Side-chain swaps in a minibinder against a minor tail protein

Target, a minor tail protein from Alphaproteobacteria: MSKELVKNVQEPVAYRYAVPRLNPERPEWHYTMTKTKPDSQPLYASRKWVGLDDDEVHQAFCHAEYETPYSWDEDPEAWCKAFYNYVEAKLREKNQ

Starting binder, 77 residues: SVLEIIKSNIKLLVNTPDENFPSNVRSIKDIIIDALIEKGYSEEESQLIFEAIVYVVMKIRKRKKKKKKKKKKKKKQ

A model of the two together, with the target as the first chain:
Amino acid sequence: MSKELVKNVQEPVAYRYAVPRLNPERPEWHYTMTKTKPDSQPLYASRKWVGLDDDEVHQAFCHAEYETPYSWDEDPEAWCKAFYNYVEAKLREKNQ
Amino acid sequence: SVLEIIKSNIKLLVNTPDENFPSNVRSIKDIIIDALIEKGYSEEESQLIFEAIVYVVMKIRKRKKKKKKKKKKKKKQ
């Protein structure tokens, strides 16, 4: 697999920007259909991003918990690495 | 690193009292999604990963509560 990532570029469907309010650490987001500010954040539609169903997330849990040398209680760092890698791989498989 | 952020926040959520759990999930959502976006995931993919994280947090919390109930039931001292 020597080819770079296939073209997945989407056009944004909307934009958002933060508006400072009473609490400057919790800004209010405004949503617009076009870019209205230089710092507007683009938003993309999931045209049909397929998530993991409950069974697939359960399988990721089982992989991390039972298919590695350590459970969550024994080594949370190794558990998280295994779980995260499994979820990422499954999502990529389903959303090529 | 994104793994350290995920680990720290799963630990936090797993140990969060029930009354604080919805608030803490909301606070951590932005932290985890921002870390995933910085690593290169799209916002939509980051959201899906975050949802999987919340699911396993709830699963671990449920198992913890069952273990506590069993210990209390078994015999007190």

The site is mostly helical and rich in aromatic side chains. Binder helix 1 meets target Trp72, Pro76, Cys80 and Tyr84, while helix 2 and the following loop also reach Tyr84. Helix 3 runs from target Trp49 across Val57 and Phe61 to Glu65.

All structures and binding outcomes here come from computation, not experiment. Each mutant is made from the running best, initially the starting binder, and its swaps are kept only if it improves on that design.

Q: Would I6V/Y41A be a stronger or a weaker candidate for binding the target?

A: Weaker, the model predicts. Binder Ile6 in helix 1 rests against target Tyr84, and the binder's loop residue Tyr41 touches and hydrogen-bonds to target Tyr84 and Glu88. Neither smaller replacement keeps a steady contact, so uncovering this patch probably explains the loss.

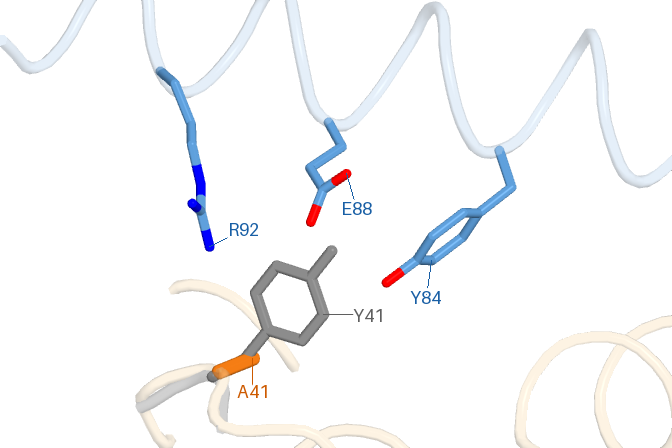
Y41A beside target Tyr84, Glu88 and Arg92, with the old side chain gray, the new one orange and target residues blue. Only one of the repeated predictions is pictured each time, with dashes for its possible hydrogen bonds; the description keeps to bonds found in a majority of the models.

Q: How does E43K/E44R alter the interaction between binder and target?

A: The predicted interaction is greatly diminished. In binder helix 3, Glu44 lies against target Trp49, while Glu43 has no steady partner. With both charges reversed, the binder cannot be placed reliably. Altered electrostatics may be responsible.

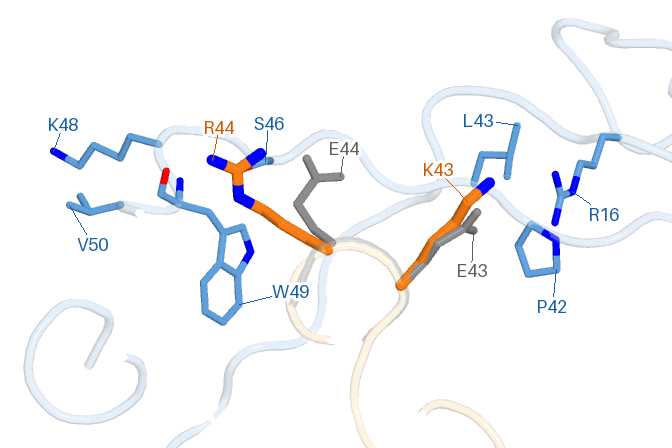
E43K/E44R laid onto the earlier pose, near target Arg16, Lys48 and Trp49.

Q: How is the thermodynamic favourability of binding affected by E44N/R63F?

A: It is computed to fall sharply. These helix 3 swaps shorten the side chain beside target Trp49 and remove the salt bridge to target Glu65, which phenylalanine cannot form. Either could matter, but the mutant's position is too uncertain to show new contacts.

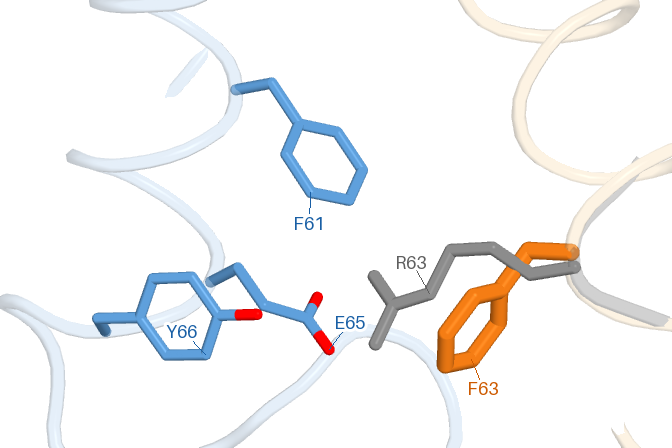
R63F laid onto the earlier pose, with target Phe61, Glu65 and Tyr66.

Q: Rank L36K/I60N against the running best: which binds more strongly?

A: The running best, by a wide predicted margin. Binder Leu36 in helix 2 touches target Tyr84, and binder Ile60 in helix 3 meets target Trp72 and Trp79. Polar replacements probably suit these aromatic surfaces poorly, and no dependable complex emerges.

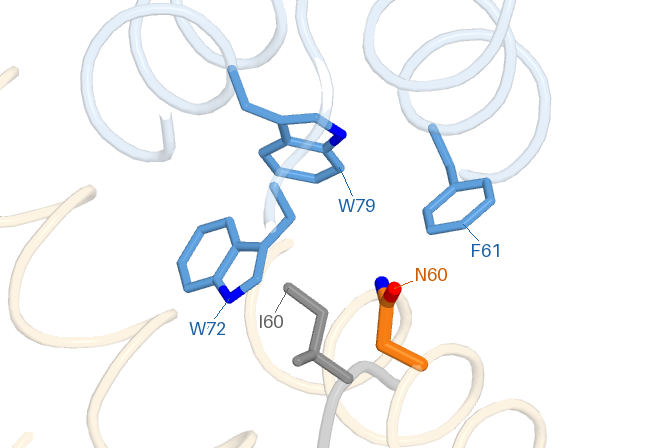
I60N with target Phe61, Trp72 and Trp79.

Q: Would L36I/R63M make a stronger or a weaker candidate?

A: A much weaker one in the model, with no settled placement. Isoleucine changes the branching beside target Tyr84, and methionine lacks the charge to pair with target Glu65. Another setback without binder Arg63 suggests that its salt bridge matters, though no swap isolates it.

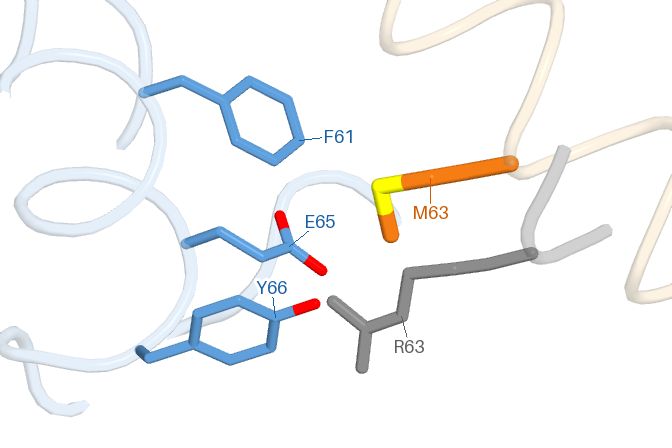
R63M with target Phe61, Glu65 and Tyr66.

Q: What does P22E/K39A do to the interaction?

A: It is predicted to weaken it severely, leaving the binding arrangement unresolved. In binder helix 2, Pro22 has no steady target contact and Lys39 only grazes target Tyr84. The contacts do not explain so large a loss.

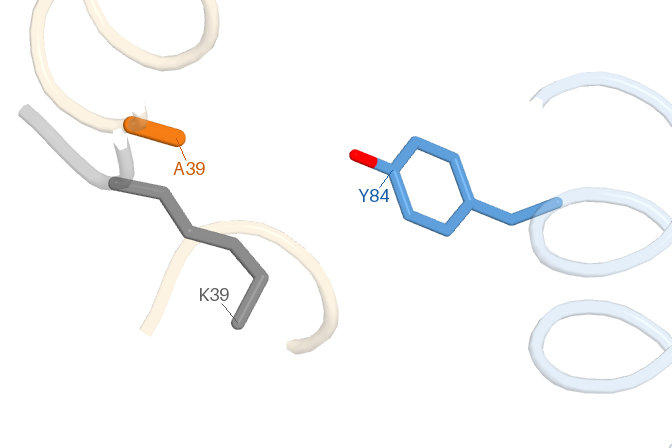
K39A beside target Tyr84.

Q: Does binding become more or less favourable with I10W/E43Q?

A: Far less, by computation. Binder Ile10 in helix 1 sits against target Trp72, whereas binder Glu43 has no lasting contact. Tryptophan may be too bulky here, but without a trustworthy model of the complex that remains an inference.

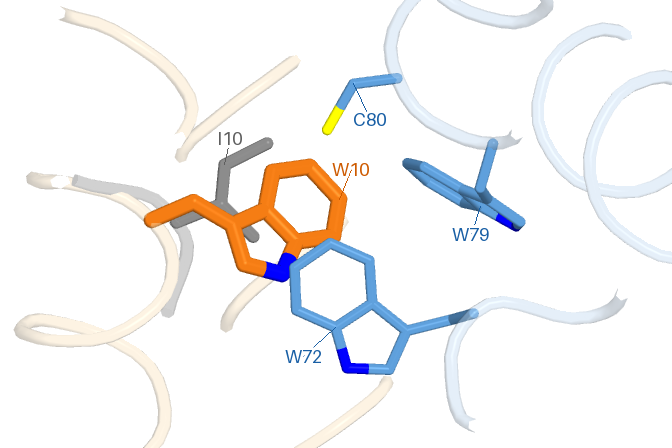
I10W laid onto the earlier pose, with target Trp72, Trp79 and Cys80.

Q: Which binds more strongly, E44Y/I53L or the running best?

A: The running best is predicted to be far stronger. In binder helix 3, a bulky ring replaces the glutamate beside target Trp49, and leucine replaces an isoleucine that brushes target Phe83. The mutant has no reliable placement, so there is no evidence of useful ring stacking.

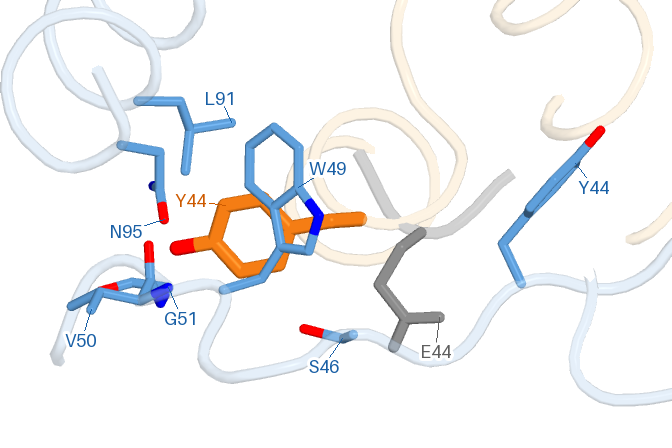
E44Y laid onto the earlier pose, near target Trp49, Val50 and Leu91.

Q: Is E44H/I49V a stronger or a weaker candidate?

A: Much weaker, as modelled. Histidine removes the negative charge beside target Trp49, while valine shortens binder Ile49, a helix 3 residue lightly touching target Val87 and Leu91. The resulting complex is uncertain, and the two effects cannot be separated.

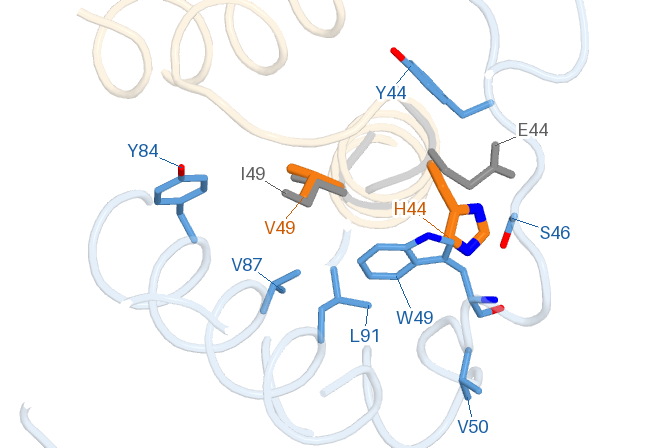
E44H/I49V laid onto the earlier pose, near target Trp49, Val87 and Leu91.

Q: How does L3I/E38K alter the interaction?

A: The predicted interaction is greatly enhanced, and this mutant becomes the running best. In binder helix 1, Ile3 meets target Lys81 and Tyr84 just as leucine did. Position 38 in helix 2 has no steady contact before or after. Elsewhere, binder Lys59 gains packing against target His58. These small changes do not explain the size of the gain, and neither swap can be credited alone.

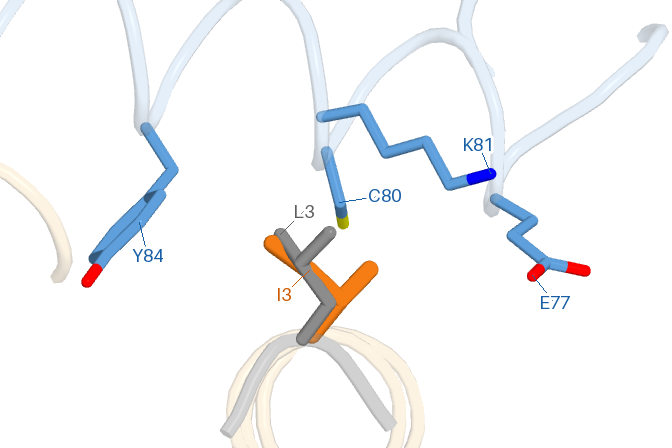
L3I with target Glu77, Cys80, Lys81 and Tyr84.

Q: How is the favourability of binding affected by K39S/E44K?

A: It is expected to drop steeply. Serine replaces a binder lysine that skims target Tyr84, and the charge beside target Trp49 turns positive. Repulsion from target Arg47 and Lys48 is conceivable, but the mutant cannot be positioned with confidence.

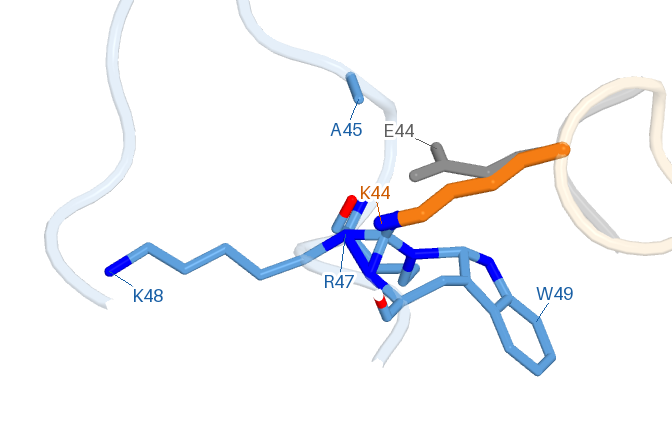
E44K laid onto the earlier pose, near target Arg47, Lys48 and Trp49.

Q: Rank E44K/Y55F against the running best: which binds more strongly?

A: The running best, in the prediction. Binder Lys44 still touches target Trp49, and Phe55, also in helix 3, keeps tyrosine's contacts with target Asp54 and Val57. However, binder Glu45 loses its contact with target Arg92, along with its closeness to the like-charged Glu88. The charge reversal may unsettle this end of the helix.

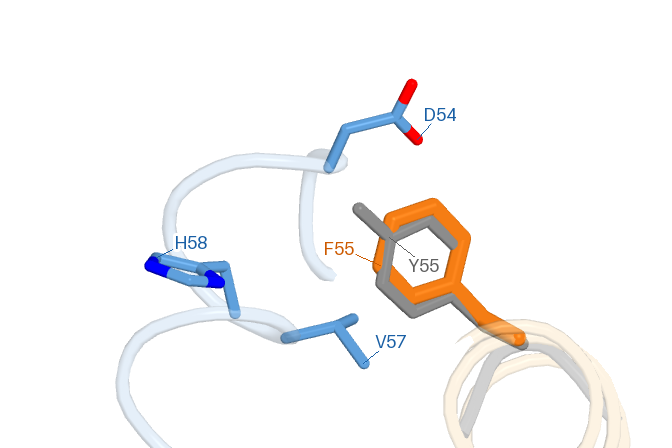
Y55F with target Asp54, Val57 and His58.

Q: Would I6L/Y41W be a stronger or a weaker candidate?

A: Weaker, the model suggests. Binder Leu6 still meets target Tyr84. Binder Trp41 keeps the hydrogen bond to Tyr84 and reaches target Leu91 and Arg92, but loses the hydrogen bond to Glu88. The binder shifts: its Lys7 gains a salt bridge to target Glu77 and its Ile49 meets Leu91, while its Lys7, Lys11 and Glu44 part from target Cys80, Pro76 and Trp49, respectively. The shift may cost more than the new contacts return.

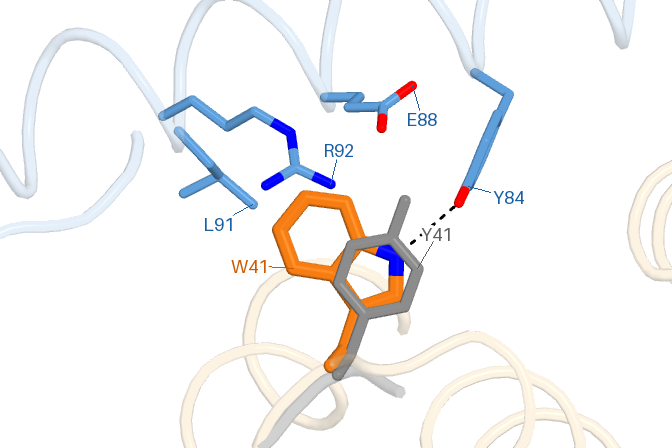
Y41W with target Tyr84, Glu88, Leu91 and Arg92, the old binder laid onto the new pose.

Q: What does D34N/K59I do to the interaction?

A: It enhances the predicted interaction, and both swaps are carried forward. In binder helix 3, Ile59 gives up lysine's hydrogen bond to target His58 but still lies against His58 and Phe61, rings that may prefer a nonpolar neighbour. Binder Arg63 gains contact with Phe61 and a hydrogen bond to target Tyr66. Position 34 in helix 2 has no steady contact either way, though it could contribute indirectly.

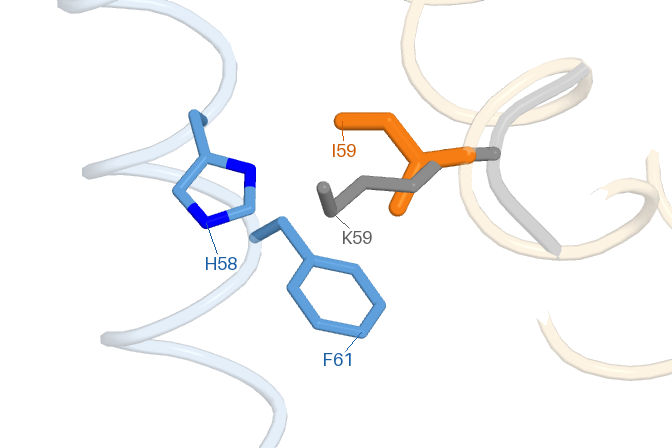
K59I with target His58 and Phe61.

Q: Does binding become more or less favourable with L36M/Y41K?

A: More, as computed, making this the running best. Binder Leu36 by now only grazes target Tyr84, whereas flexible Met36 settles against it. Binder Lys41 still touches target Tyr84 and Glu88, trading tyrosine's hydrogen bonds for a salt bridge to Glu88, despite the positive target Arg92 nearby. Binder Val2 and Ile49 also reach Tyr84, and Ile3 reaches target Cys80. Together these gains seem to outweigh binder Ile59 and Ile60 losing touch with target His58 and Trp79, respectively.

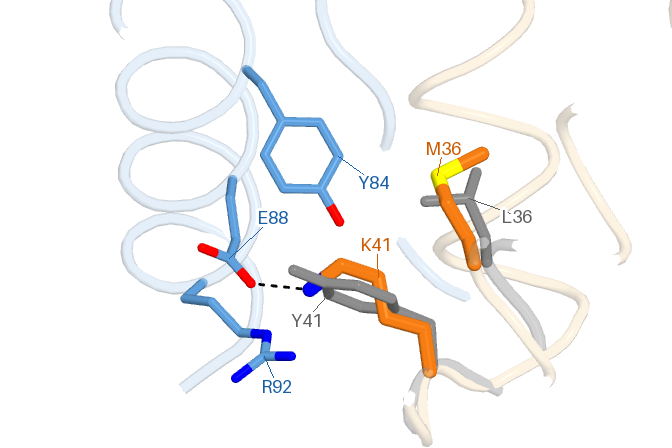
L36M/Y41K with target Tyr84, Glu88 and Arg92.

Q: Which binds more strongly, E44L/I60V or the running best?

A: The running best has the stronger predicted binding. Binder Leu44 keeps the contact with target Trp49, but binder Glu45 stops packing against target Arg92. Binder Ile60 sits against target Phe61 and Trp72, while the shorter valine merely brushes Phe61. An underfilled aromatic patch is one plausible cause.

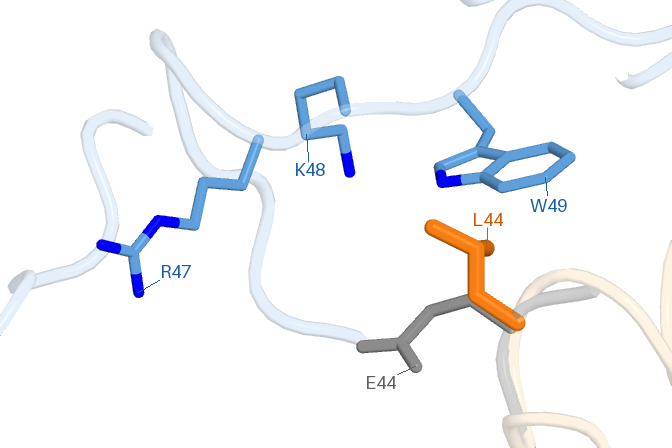
E44L with target Arg47, Lys48 and Trp49, the old binder laid onto the new pose.

Q: Would Y55F/I59V be a stronger or a weaker candidate?

A: Neither; predicted binding is about the same, so the running best stays. Binder Phe55 keeps the contacts with target Asp54, Val57 and His58, Val59 still meets target Phe61, and binder Ile60 regains target Trp79. The lost hydroxyl and methyl groups appear dispensable, at least together.

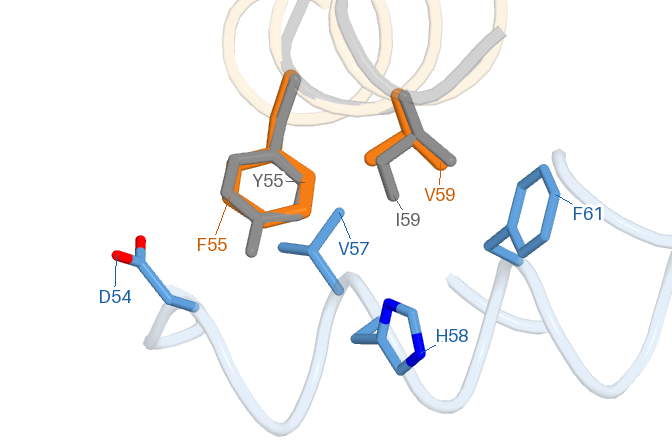
Y55F/I59V with target Asp54, Val57, His58 and Phe61.

The overall best design carries L3I/D34N/L36M/E38K/Y41K/K59I. Its interface is modelled with confidence, and it is predicted to bind far better than the starting binder.

Final binder: SVIEIIKSNIKLLVNTPDENFPSNVRSIKDIIINAMIKKGKSEEESQLIFEAIVYVVMIIRKRKKKKKKKKKKKKKQ

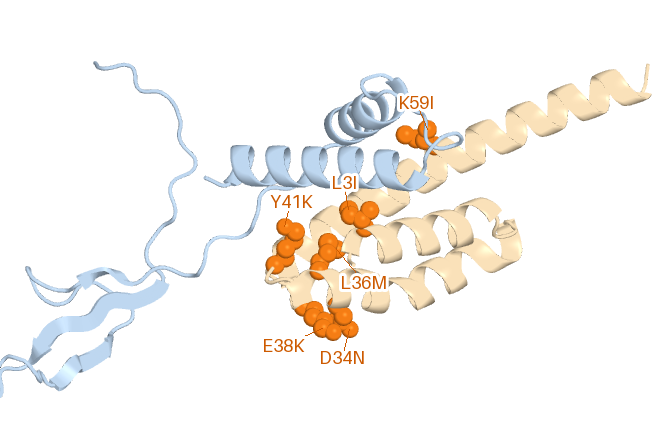
The whole final complex, with the target pale blue, the binder pale orange and side chains that differ from the start as orange spheres.

The predictions favour a binder that covers this target's aromatic surfaces with nonpolar side chains, although paired swaps leave each individual preference an inference. Binder Val2, Ile3, Ile6, Met36 and Ile49 surround target Tyr84. Binder Ile10, Val56, Ile59 and Ile60 cover the patch formed by target Phe61, Trp72 and Trp79. Tyrosine at binder position 55 with isoleucine at 59 serves about as well as phenylalanine with valine.

Around this core, the predictions favour complementary charges: binder Lys41, Glu45, Arg63 and Lys67 pair with target Glu88, Arg92, Glu65 and Asp73, respectively. They also favour keeping binder Glu44 beside target Trp49, since every mutant that replaces it fares worse. The binder changes they caution against are removing Arg63, shrinking positions 6 and 41 together, placing tryptophan at 10 or 41, making 36 and 60 polar, and shortening Ile60.